# Designing a minibinder for an ArnR1-like winged helix-turn-helix domain

The target is an ArnR1-like winged helix-turn-helix domain-containing protein from the TACK group.

Target sequence: MKYRSRTDITAQILEAANGGVTKTKIMYKAFLSYAQLKEYLTVLVENKLLEYIEGEQIYKTTDKGNRFLKIYNQIGEYVAPDLEK

Starting binder sequence: DDDLLLRAFRALLQFERRVEELFDYARENGDPALARRLYREFRRFLRRLRRRFRRRLREEDREEFDVFLAVARQLLDFEFEDVEREIRRRRR

Backbone model:
Amino acid sequence: MKYRSRTDITAQILEAANGGVTKTKIMYKAFLSYAQLKEYLTVLVENKLLEYIEGEQIYKTTDKGNRFLKIYNQIGEYVAPDLEK
Amino acid sequence: DDDLLLRAFRALLQFERRVEELFDYARENGDPALARRLYREFRRFLRRLRRRFRRRLREEDREEFDVFLAVARQLLDFEFEDVEREIRRRRR
Repeated sequence: MKYRSRTDITAQILEAANGGVTKTKIMYKAFLSYAQLKEYLTVLVENKLLEYIEGEQIYKTTDKGNRFLKIYNQIGEYVAPDLEK
Repeated sequence: DDDLLLRAFRALLQFERRVEELFDYARENGDPALARRLYREFRRFLRRLRRRFRRRLREEDREEFDVFLAVARQLLDFEFEDVEREIRRRRR
């Protein structure tokens, strides 16, 4: 299946923002339109998976966001890579 | 139980993928009543998923599960608004 779920997109954003990145870089790495990007960033900041660092104008994945990623990645391992073609 | 949280999250992911397919169908057919029905069904699914799993999860896993559900619901709400707007624009 080629469709990304909203949770798949969330994981891509959180991976891209580890270490801190601009929103433009997130948009590029996660293949999002600007409108989609704004929606995701709003949700992820409100739920504290992502934080905005105003002085640097970057988004950075929080510890909570990395716990989300850990669980998400465990699902991939559980399903086995051969089934994800 | 770690397996229980993984099962709950997997169920959410599988349902999200089905919802995307069905929203695409509603877009293609310009069918706002279908889109609204799908939105309501997904909201009901999230409530059932919460009821089925939450009380059986460990306390620390409940907080993580609540975050998964909140993110899923909030993103669904945005997508439904986008789908409705897109269908209405085409009908004009």

All structures and binding outcomes here are computed predictions, and none comes from an experiment.

## Arg10→Lys

Arg10, in the binder's first helix, grazes target Ile75, Tyr78 and Val79. Where does the lysine variant land relative to the baseline, the best design so far, which here is the starting binder?

It is predicted to be on par, so the baseline stays. Lysine still brushes target Ile75 and Val79, and exchanging one long, positive side chain for another probably matters little at so loose a contact.

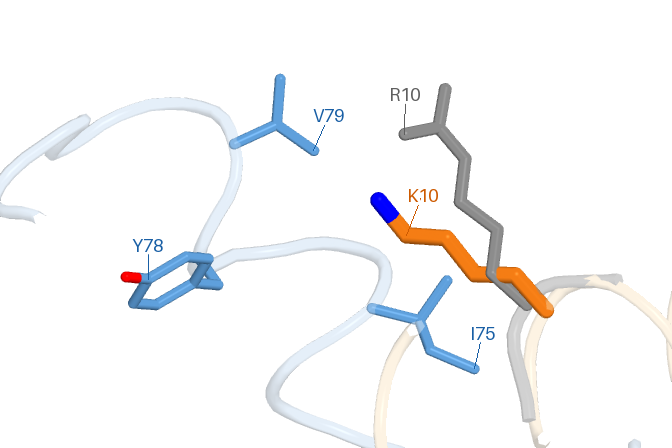
Arg10→Lys beside target Ile75, Tyr78 and Val79, with the old side chain gray, the new one orange and target residues blue. Here and below, any dashes link polar atoms that lie close in one sampled model; the text follows the consensus of the predictions, so the two can differ.

## Leu6→Ala + Ala72→Gly + Leu75→Gln

Binder Leu6, in helix 1, rests against target Gln74. In binder helix 3, Ala72 skims target Arg6, while Leu75 nestles against target Arg6, Tyr40 and Val43. Are these replacements favourable or unfavourable for binding?

They are predicted to be strongly unfavourable and are dropped. The variant cannot be placed reliably on the target. Lost hydrophobic packing or a helix loosened by glycine could be responsible, but this step cannot separate them.

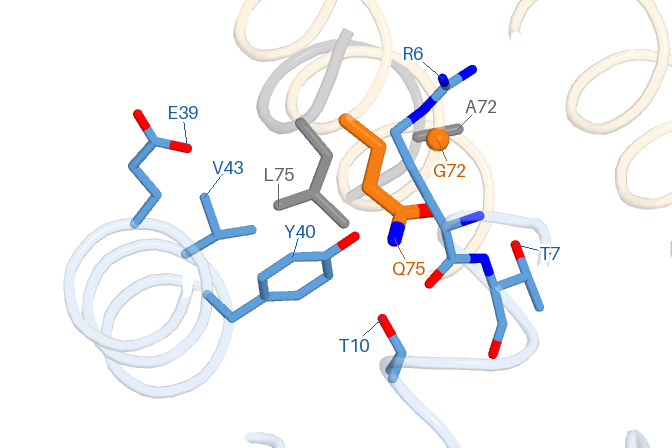
Leu75→Gln and Ala72→Gly, laid onto the baseline's pose, near target Arg6, Tyr40 and Val43.

## Leu75→Val

Only binder Leu75, the partner of target Arg6, Tyr40 and Val43, changes here. Would the valine variant be preferred for engaging the target?

No, the baseline is predicted to bind far better and stays. Again no dependable binding arrangement emerges. Valine is hydrophobic, but it is shorter and branches next to the backbone, so this site probably needs leucine's reach and shape as well as its nonpolar character.

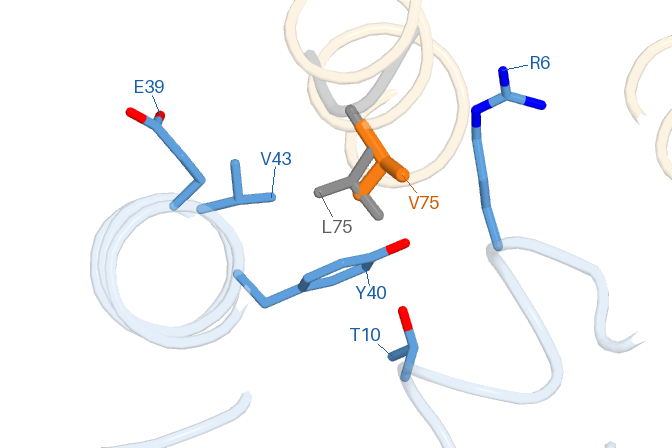
Leu75→Val with target Arg6, Tyr40 and Val43.

## Phe9→Met

Phe9, in binder helix 1, lies against target Thr7, Phe68, Ile71, Tyr72 and Ile75. Does methionine favour binding or disfavour it?

It favours binding in the prediction, and this variant becomes the baseline. Met9 keeps only the contact with target Ile75. Elsewhere, binder Arg10 settles against target Tyr78, binder Asp24 hydrogen-bonds to target Tyr3, and binder Glu79 presses against target Arg6, while binder Arg17 loses its salt bridge to target Asp8. Methionine's own contacts do not explain the gain; a flexible chain may let the helix seat better than a rigid ring does.

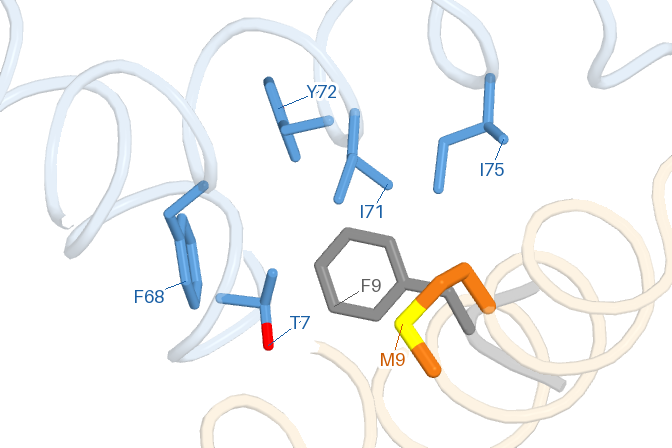
Phe9→Met among target Thr7, Phe68, Ile71, Tyr72 and Ile75.

## Leu6→Ile + Leu13→Val + Glu64→Met

In binder helix 1, Leu6 meets target Gln74, and Leu13 meets target Thr7 and Ile75. In binder helix 3, Glu64 lies against target Arg67 and Ile71, forming a salt bridge with the arginine. What is the consequence for binding?

Predicted binding is enhanced, and all three replacements join the baseline. Ile6 adds target Ile75, Val13 keeps leucine's partners, and Met64 gives up the salt bridge to lie along target Arg67 and Phe68. Binder Met9 also regains target Ile71, and binder Arg10 hydrogen-bonds to the backbone of target Ile75. A closer hydrophobic fit is plausible, though no single replacement can take the credit.

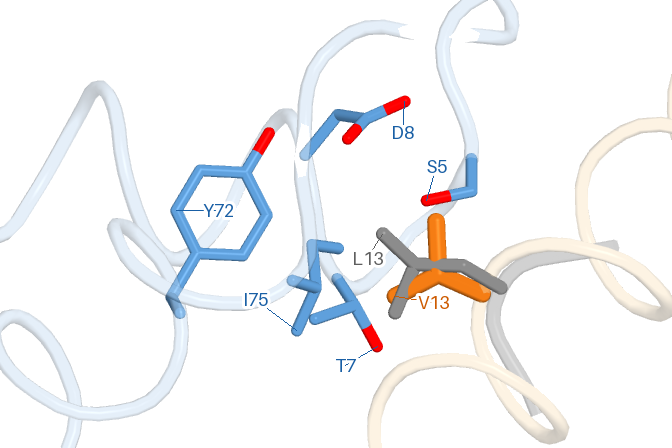
Leu13→Val near target Thr7, Tyr72 and Ile75.

## Glu16→Asn

Glu16, in binder helix 1, rests on target Ser5 and hydrogen-bonds to both Ser5 and Thr7, including the threonine's backbone. Where does asparagine land relative to the baseline?

Its predicted binding falls far below, so Glu16 stays. Asn16 only grazes those residues and loses the hydrogen bonds, and binder Asp24 lets go of target Tyr3. Glutamate's longer reach and charged carboxylate probably suit this cluster of hydroxyl and backbone donors.

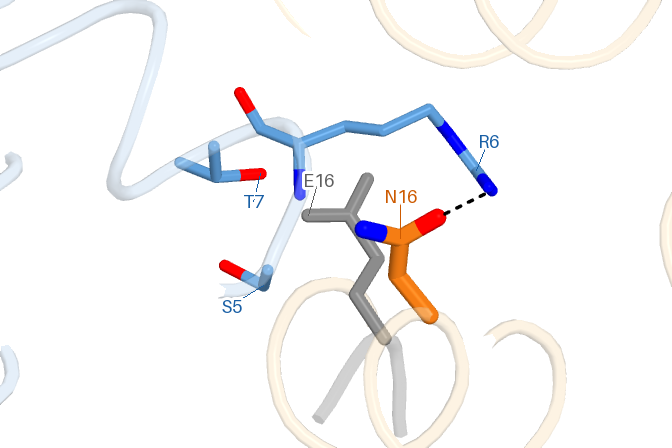
Glu16→Asn with target Ser5, Arg6 and Thr7.

## Ala70→Arg

Ala70, in binder helix 3, just brushes target Asn47. Is arginine favourable or unfavourable here?

Neither; it looks neutral in the prediction and is not kept. Arg70 hydrogen-bonds to target Asn47 but brings its positive charge close to target Lys64, and the two effects may cancel.

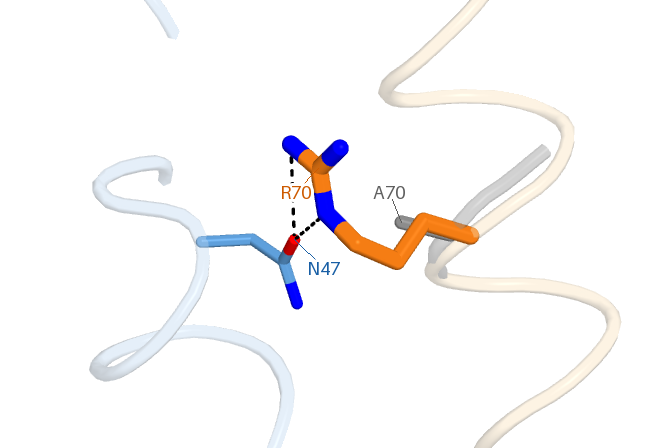
Ala70→Arg beside target Asn47.

## Glu20→Met

Glu20, in binder helix 1, touches target Tyr3 and forms a salt bridge with target Arg6. Would methionine be preferred?

No, the baseline is predicted to bind better and stays. Met20 leans on target Arg6, with neither the salt bridge nor the Tyr3 contact. Binder Glu63 also loses its salt bridge to target Lys64, and binder Leu76 leaves target Arg6. The bulky nonpolar chain may disturb how the binder sits.

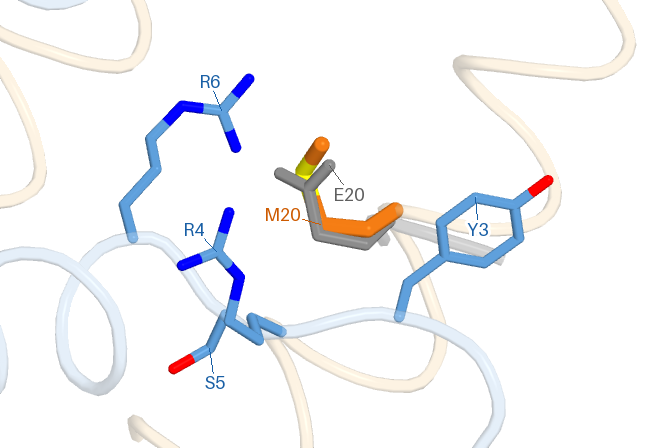
Glu20→Met near target Tyr3 and Arg6.

## Arg7→Ala + Glu20→Ala + Glu59→Pro

Binder Arg7 in helix 1 and Glu59 in helix 3 make no lasting target contact, while Glu20 engages target Tyr3 and Arg6. Does this combination favour binding or disfavour it?

Neither, the prediction suggests, and the baseline is unchanged. Ala7 and Pro59 stay clear of the target. Ala20 keeps the contact with target Tyr3 but has no salt bridge. Unless the other replacements compensate, that bridge is dispensable, and its loss alone would not explain methionine's result.

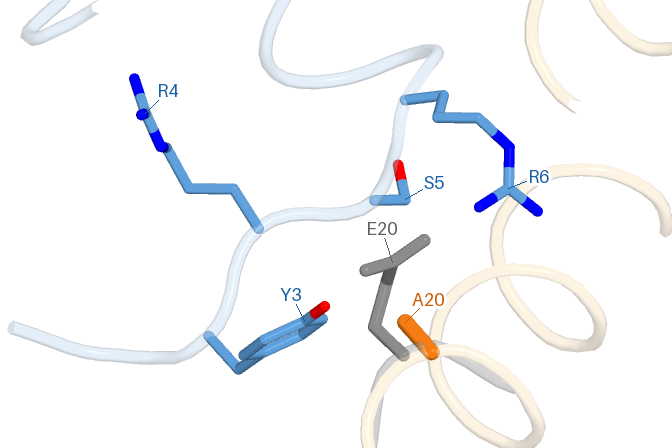
Glu20→Ala near target Tyr3 and Arg6.

## Leu76→Gly

Leu76, in binder helix 3, rests against target Arg6. What does removing its side chain do to binding?

Predicted binding is essentially unaltered, and leucine stays. Gly76 hardly reaches target Arg6, while binder Met9 gains a contact with target Thr7. Unlike its neighbour Leu75, this leucine appears peripheral.

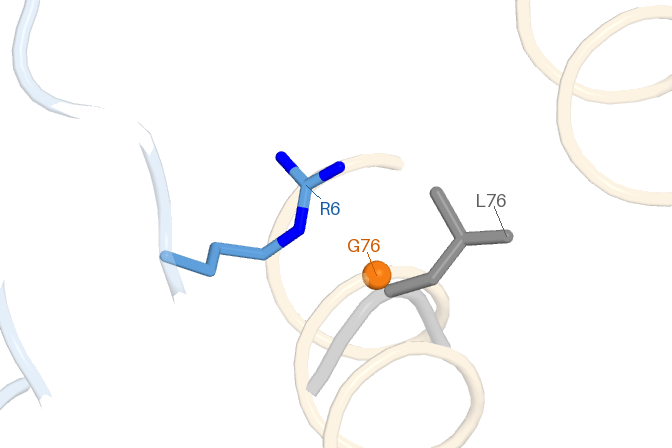
Leu76→Gly beside target Arg6.

## Phe42→Asn + Phe68→His + Glu79→Asp

Phe42, in binder helix 2, skims target Arg6. In binder helix 3, Phe68 sits against target Phe68 and Ile71, and Glu79 forms a salt bridge with target Arg6. Where does this variant land relative to the baseline?

It lands below in predicted binding and is set aside. Asn42 hydrogen-bonds to target Arg6, and His68 keeps phenylalanine's partners. Asp79 retains the salt bridge but lies near negatively charged target Glu39. That repulsion could contribute, as could a more polar ring on a hydrophobic patch.

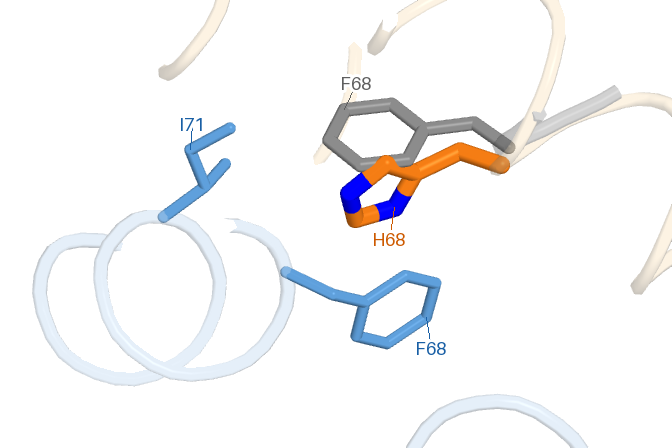
Phe68→His against target Phe68 and Ile71.

## Glu63→Asp

Glu63, in binder helix 3, forms a salt bridge with target Lys64. Is the shorter acid favourable or unfavourable?

Neither; its predicted effect is neutral, so glutamate remains. Asp63 makes no persistent target contact. The bridge probably adds little, as is common for charge pairs exposed to water.

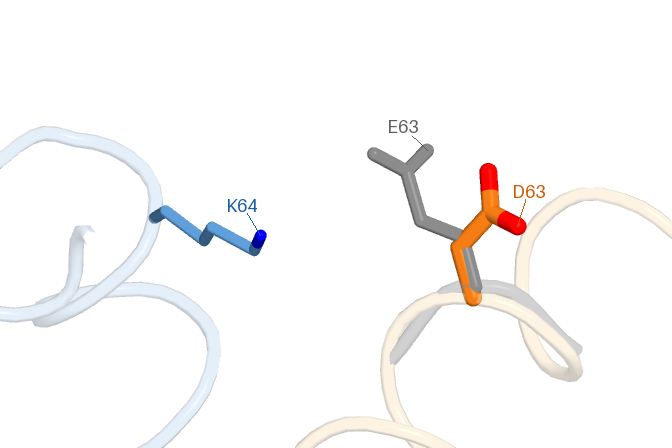
Glu63→Asp near target Lys64.

## Arg17→Gln + Phe23→Asp + Val71→Ser

In binder helix 1, Arg17 lies against target Ser5 and Val79 and forms a salt bridge with target Asp8, while Phe23 has no regular target partner. Val71, in binder helix 3, meets target Val43 and Asn47. Would this variant be preferred?

No, the prediction favours the baseline, which stays. Gln17 and Ser71 only skim the target. Asp23 forms a salt bridge with target Arg6, while binder Glu20 loses its own. Loosened contacts at binder positions 17 and 71 are plausible causes, but neither is isolated.

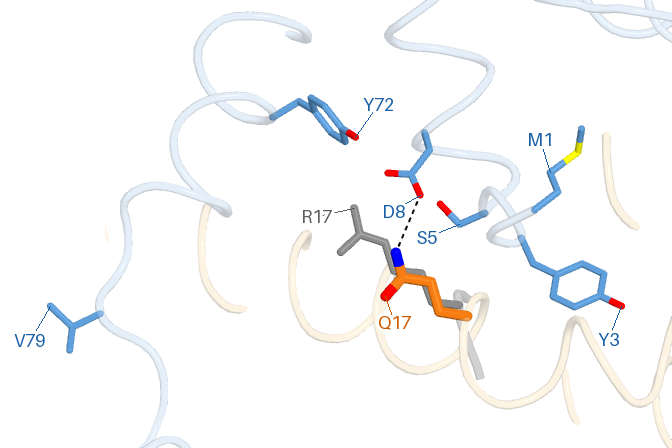
Arg17→Gln near target Ser5, Asp8 and Val79.

## Glu21→Ala + Phe68→Ile + Phe78→Pro

Glu21, in binder helix 1, touches target Tyr3. In binder helix 3, Phe68 meets target Phe68 and Ile71, and Phe78 meets target Glu39 and Val43. Do these replacements favour binding or disfavour it?

Neither, it seems from the prediction, and they are not adopted. Ala21 keeps target Tyr3, Ile68 keeps target Phe68, and Pro78 keeps target Glu39. Binder Asp82 no longer sits close to target Glu39, which may offset some lost packing. In this combination, neither aromatic ring appears essential.

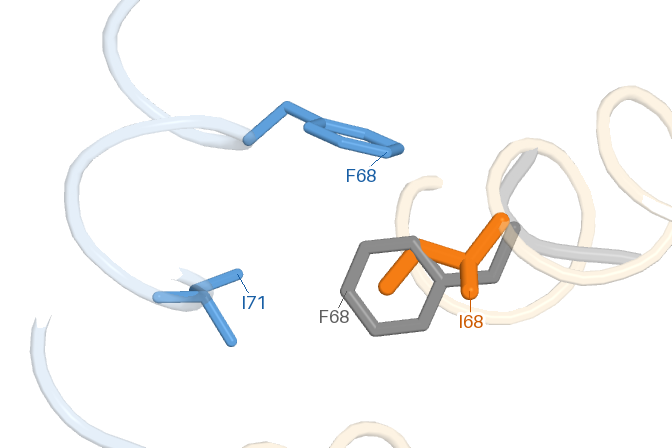
Phe68→Ile with target Phe68 and Ile71.

## Val13→Ala

Val13, in binder helix 1, fits against target Thr7 and Ile75. What is the consequence of trimming it to alanine?

Predicted binding is reduced, so valine stays. Ala13 only brushes target Ile75. Nearby, binder Ile6, Met9 and Arg17 lose their contacts with target Ile75, Ile71 and Ser5, respectively. Both leucine and valine fill this space, whereas alanine probably leaves a gap that loosens the helix's hold.

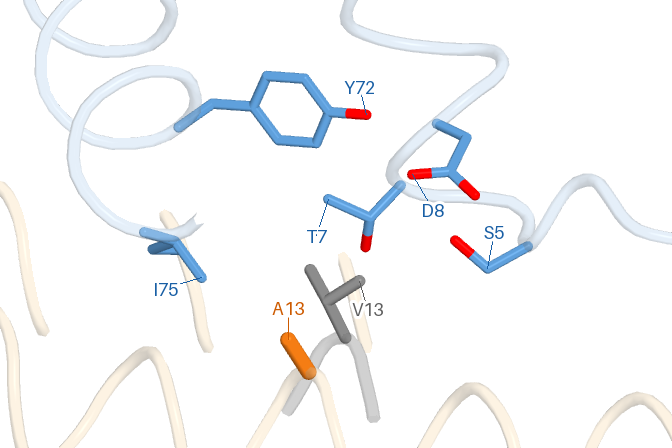
Val13→Ala near target Thr7 and Ile75.

## Asp82→Ala

Asp82, in binder helix 3, sits near target Glu39, which is also negative. Where does alanine land relative to the baseline?

It is on par in the prediction and is not carried forward. Ala82 removes the like-charge pairing and makes no sustained contact, suggesting that the repulsion is weak.

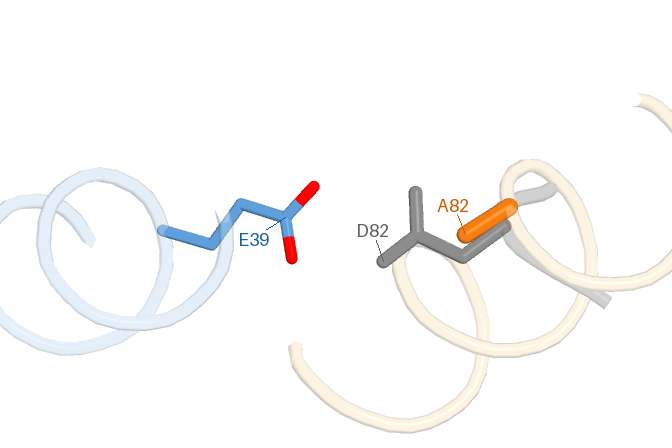
Asp82→Ala near target Glu39.

## Glu21→Arg

Glu21, in binder helix 1, rests against target Tyr3. Is reversing its charge favourable or unfavourable?

Neither; predicted binding is about the same, and the baseline holds. Arg21 still touches target Tyr3, although binder Asp24 loses its hydrogen bond to it. Glutamate, alanine and arginine all make this contact, so charge seems unimportant here.

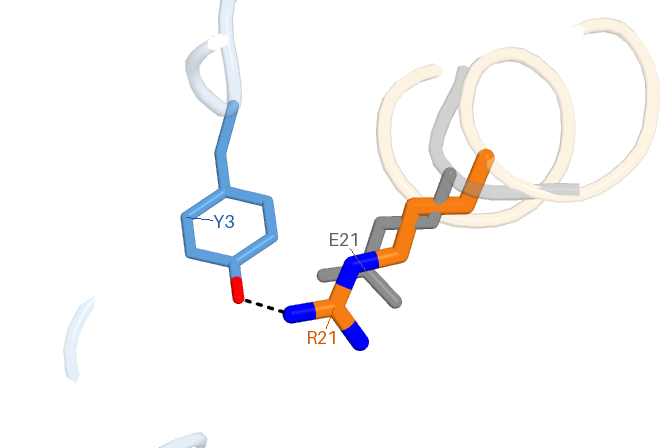
Glu21→Arg beside target Tyr3.

## Arg10→Leu

Arg10, in binder helix 1, now lies against target Ile75 and hydrogen-bonds to its backbone. Would leucine be preferred?

No; neither is predicted to bind better, so arginine stays. Leu10 spreads across target Ile75, Tyr78, Val79 and Ala80, and binder Asp3, Ile6 and Arg7 also reach target Tyr78. The added packing may simply balance the lost hydrogen bond.

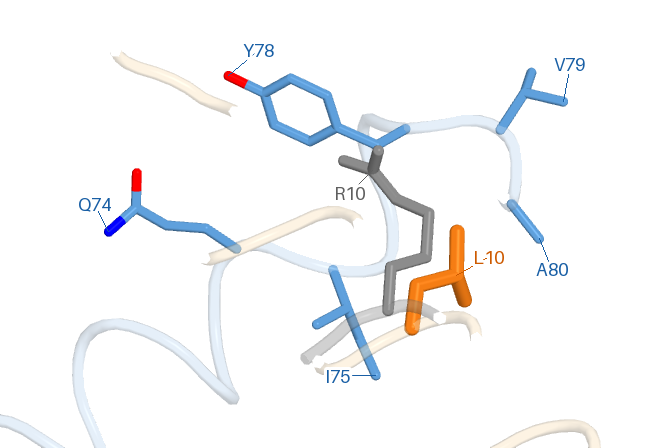
Arg10→Leu among target Ile75, Tyr78, Val79 and Ala80.

## The resulting design

The best design carries Leu6→Ile + Phe9→Met + Leu13→Val + Glu64→Met. It is predicted to bind far better than the starting binder, with a confidently modelled interface.

Final binder sequence: DDDLLIRAMRALVQFERRVEELFDYARENGDPALARRLYREFRRFLRRLRRRFRRRLREEDREMFDVFLAVARQLLDFEFEDVEREIRRRRR

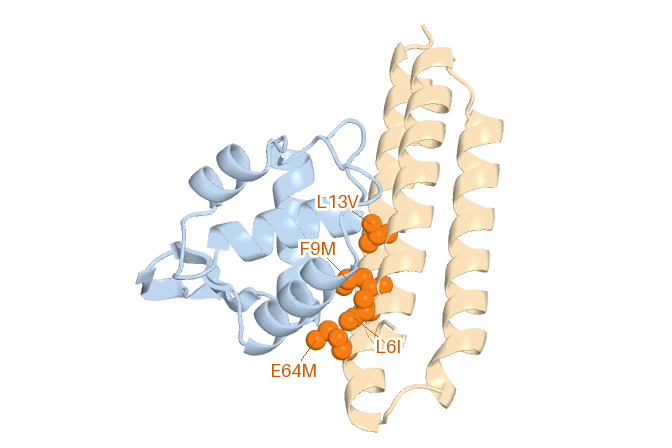
The whole final complex, with the target pale blue, the binder pale orange and the side chains that differ from the start as orange spheres.

## What this target wants from a binder

The predictions favour an interface built on binder helices 1 and 3, with two particularly sensitive positions. Binder position 75 needs leucine's reach against target Arg6, Tyr40 and Val43, and position 16 needs glutamate's hydrogen bonds to target Ser5 and Thr7.

The target surface around Phe68, Ile71, Tyr72 and Ile75 favours well-fitted nonpolar side chains. Methionine outperforms phenylalanine at binder position 9 and contacts this whole patch in the final model. Position 13 needs more bulk than alanine offers. Binder Ile6, Val13 and Met64 are supported as a group. Keeping binder Arg17, Val71 and a hydrophobic residue at 68 is prudent, though that evidence comes from combined replacements.

Binder positions 10, 21, 63, 70, 76 and 82 tolerate the replacements tried, and an extra contact there brings no clear predicted gain. The predictions argue against valine at binder position 75, asparagine at 16, alanine at 13 and methionine at 20.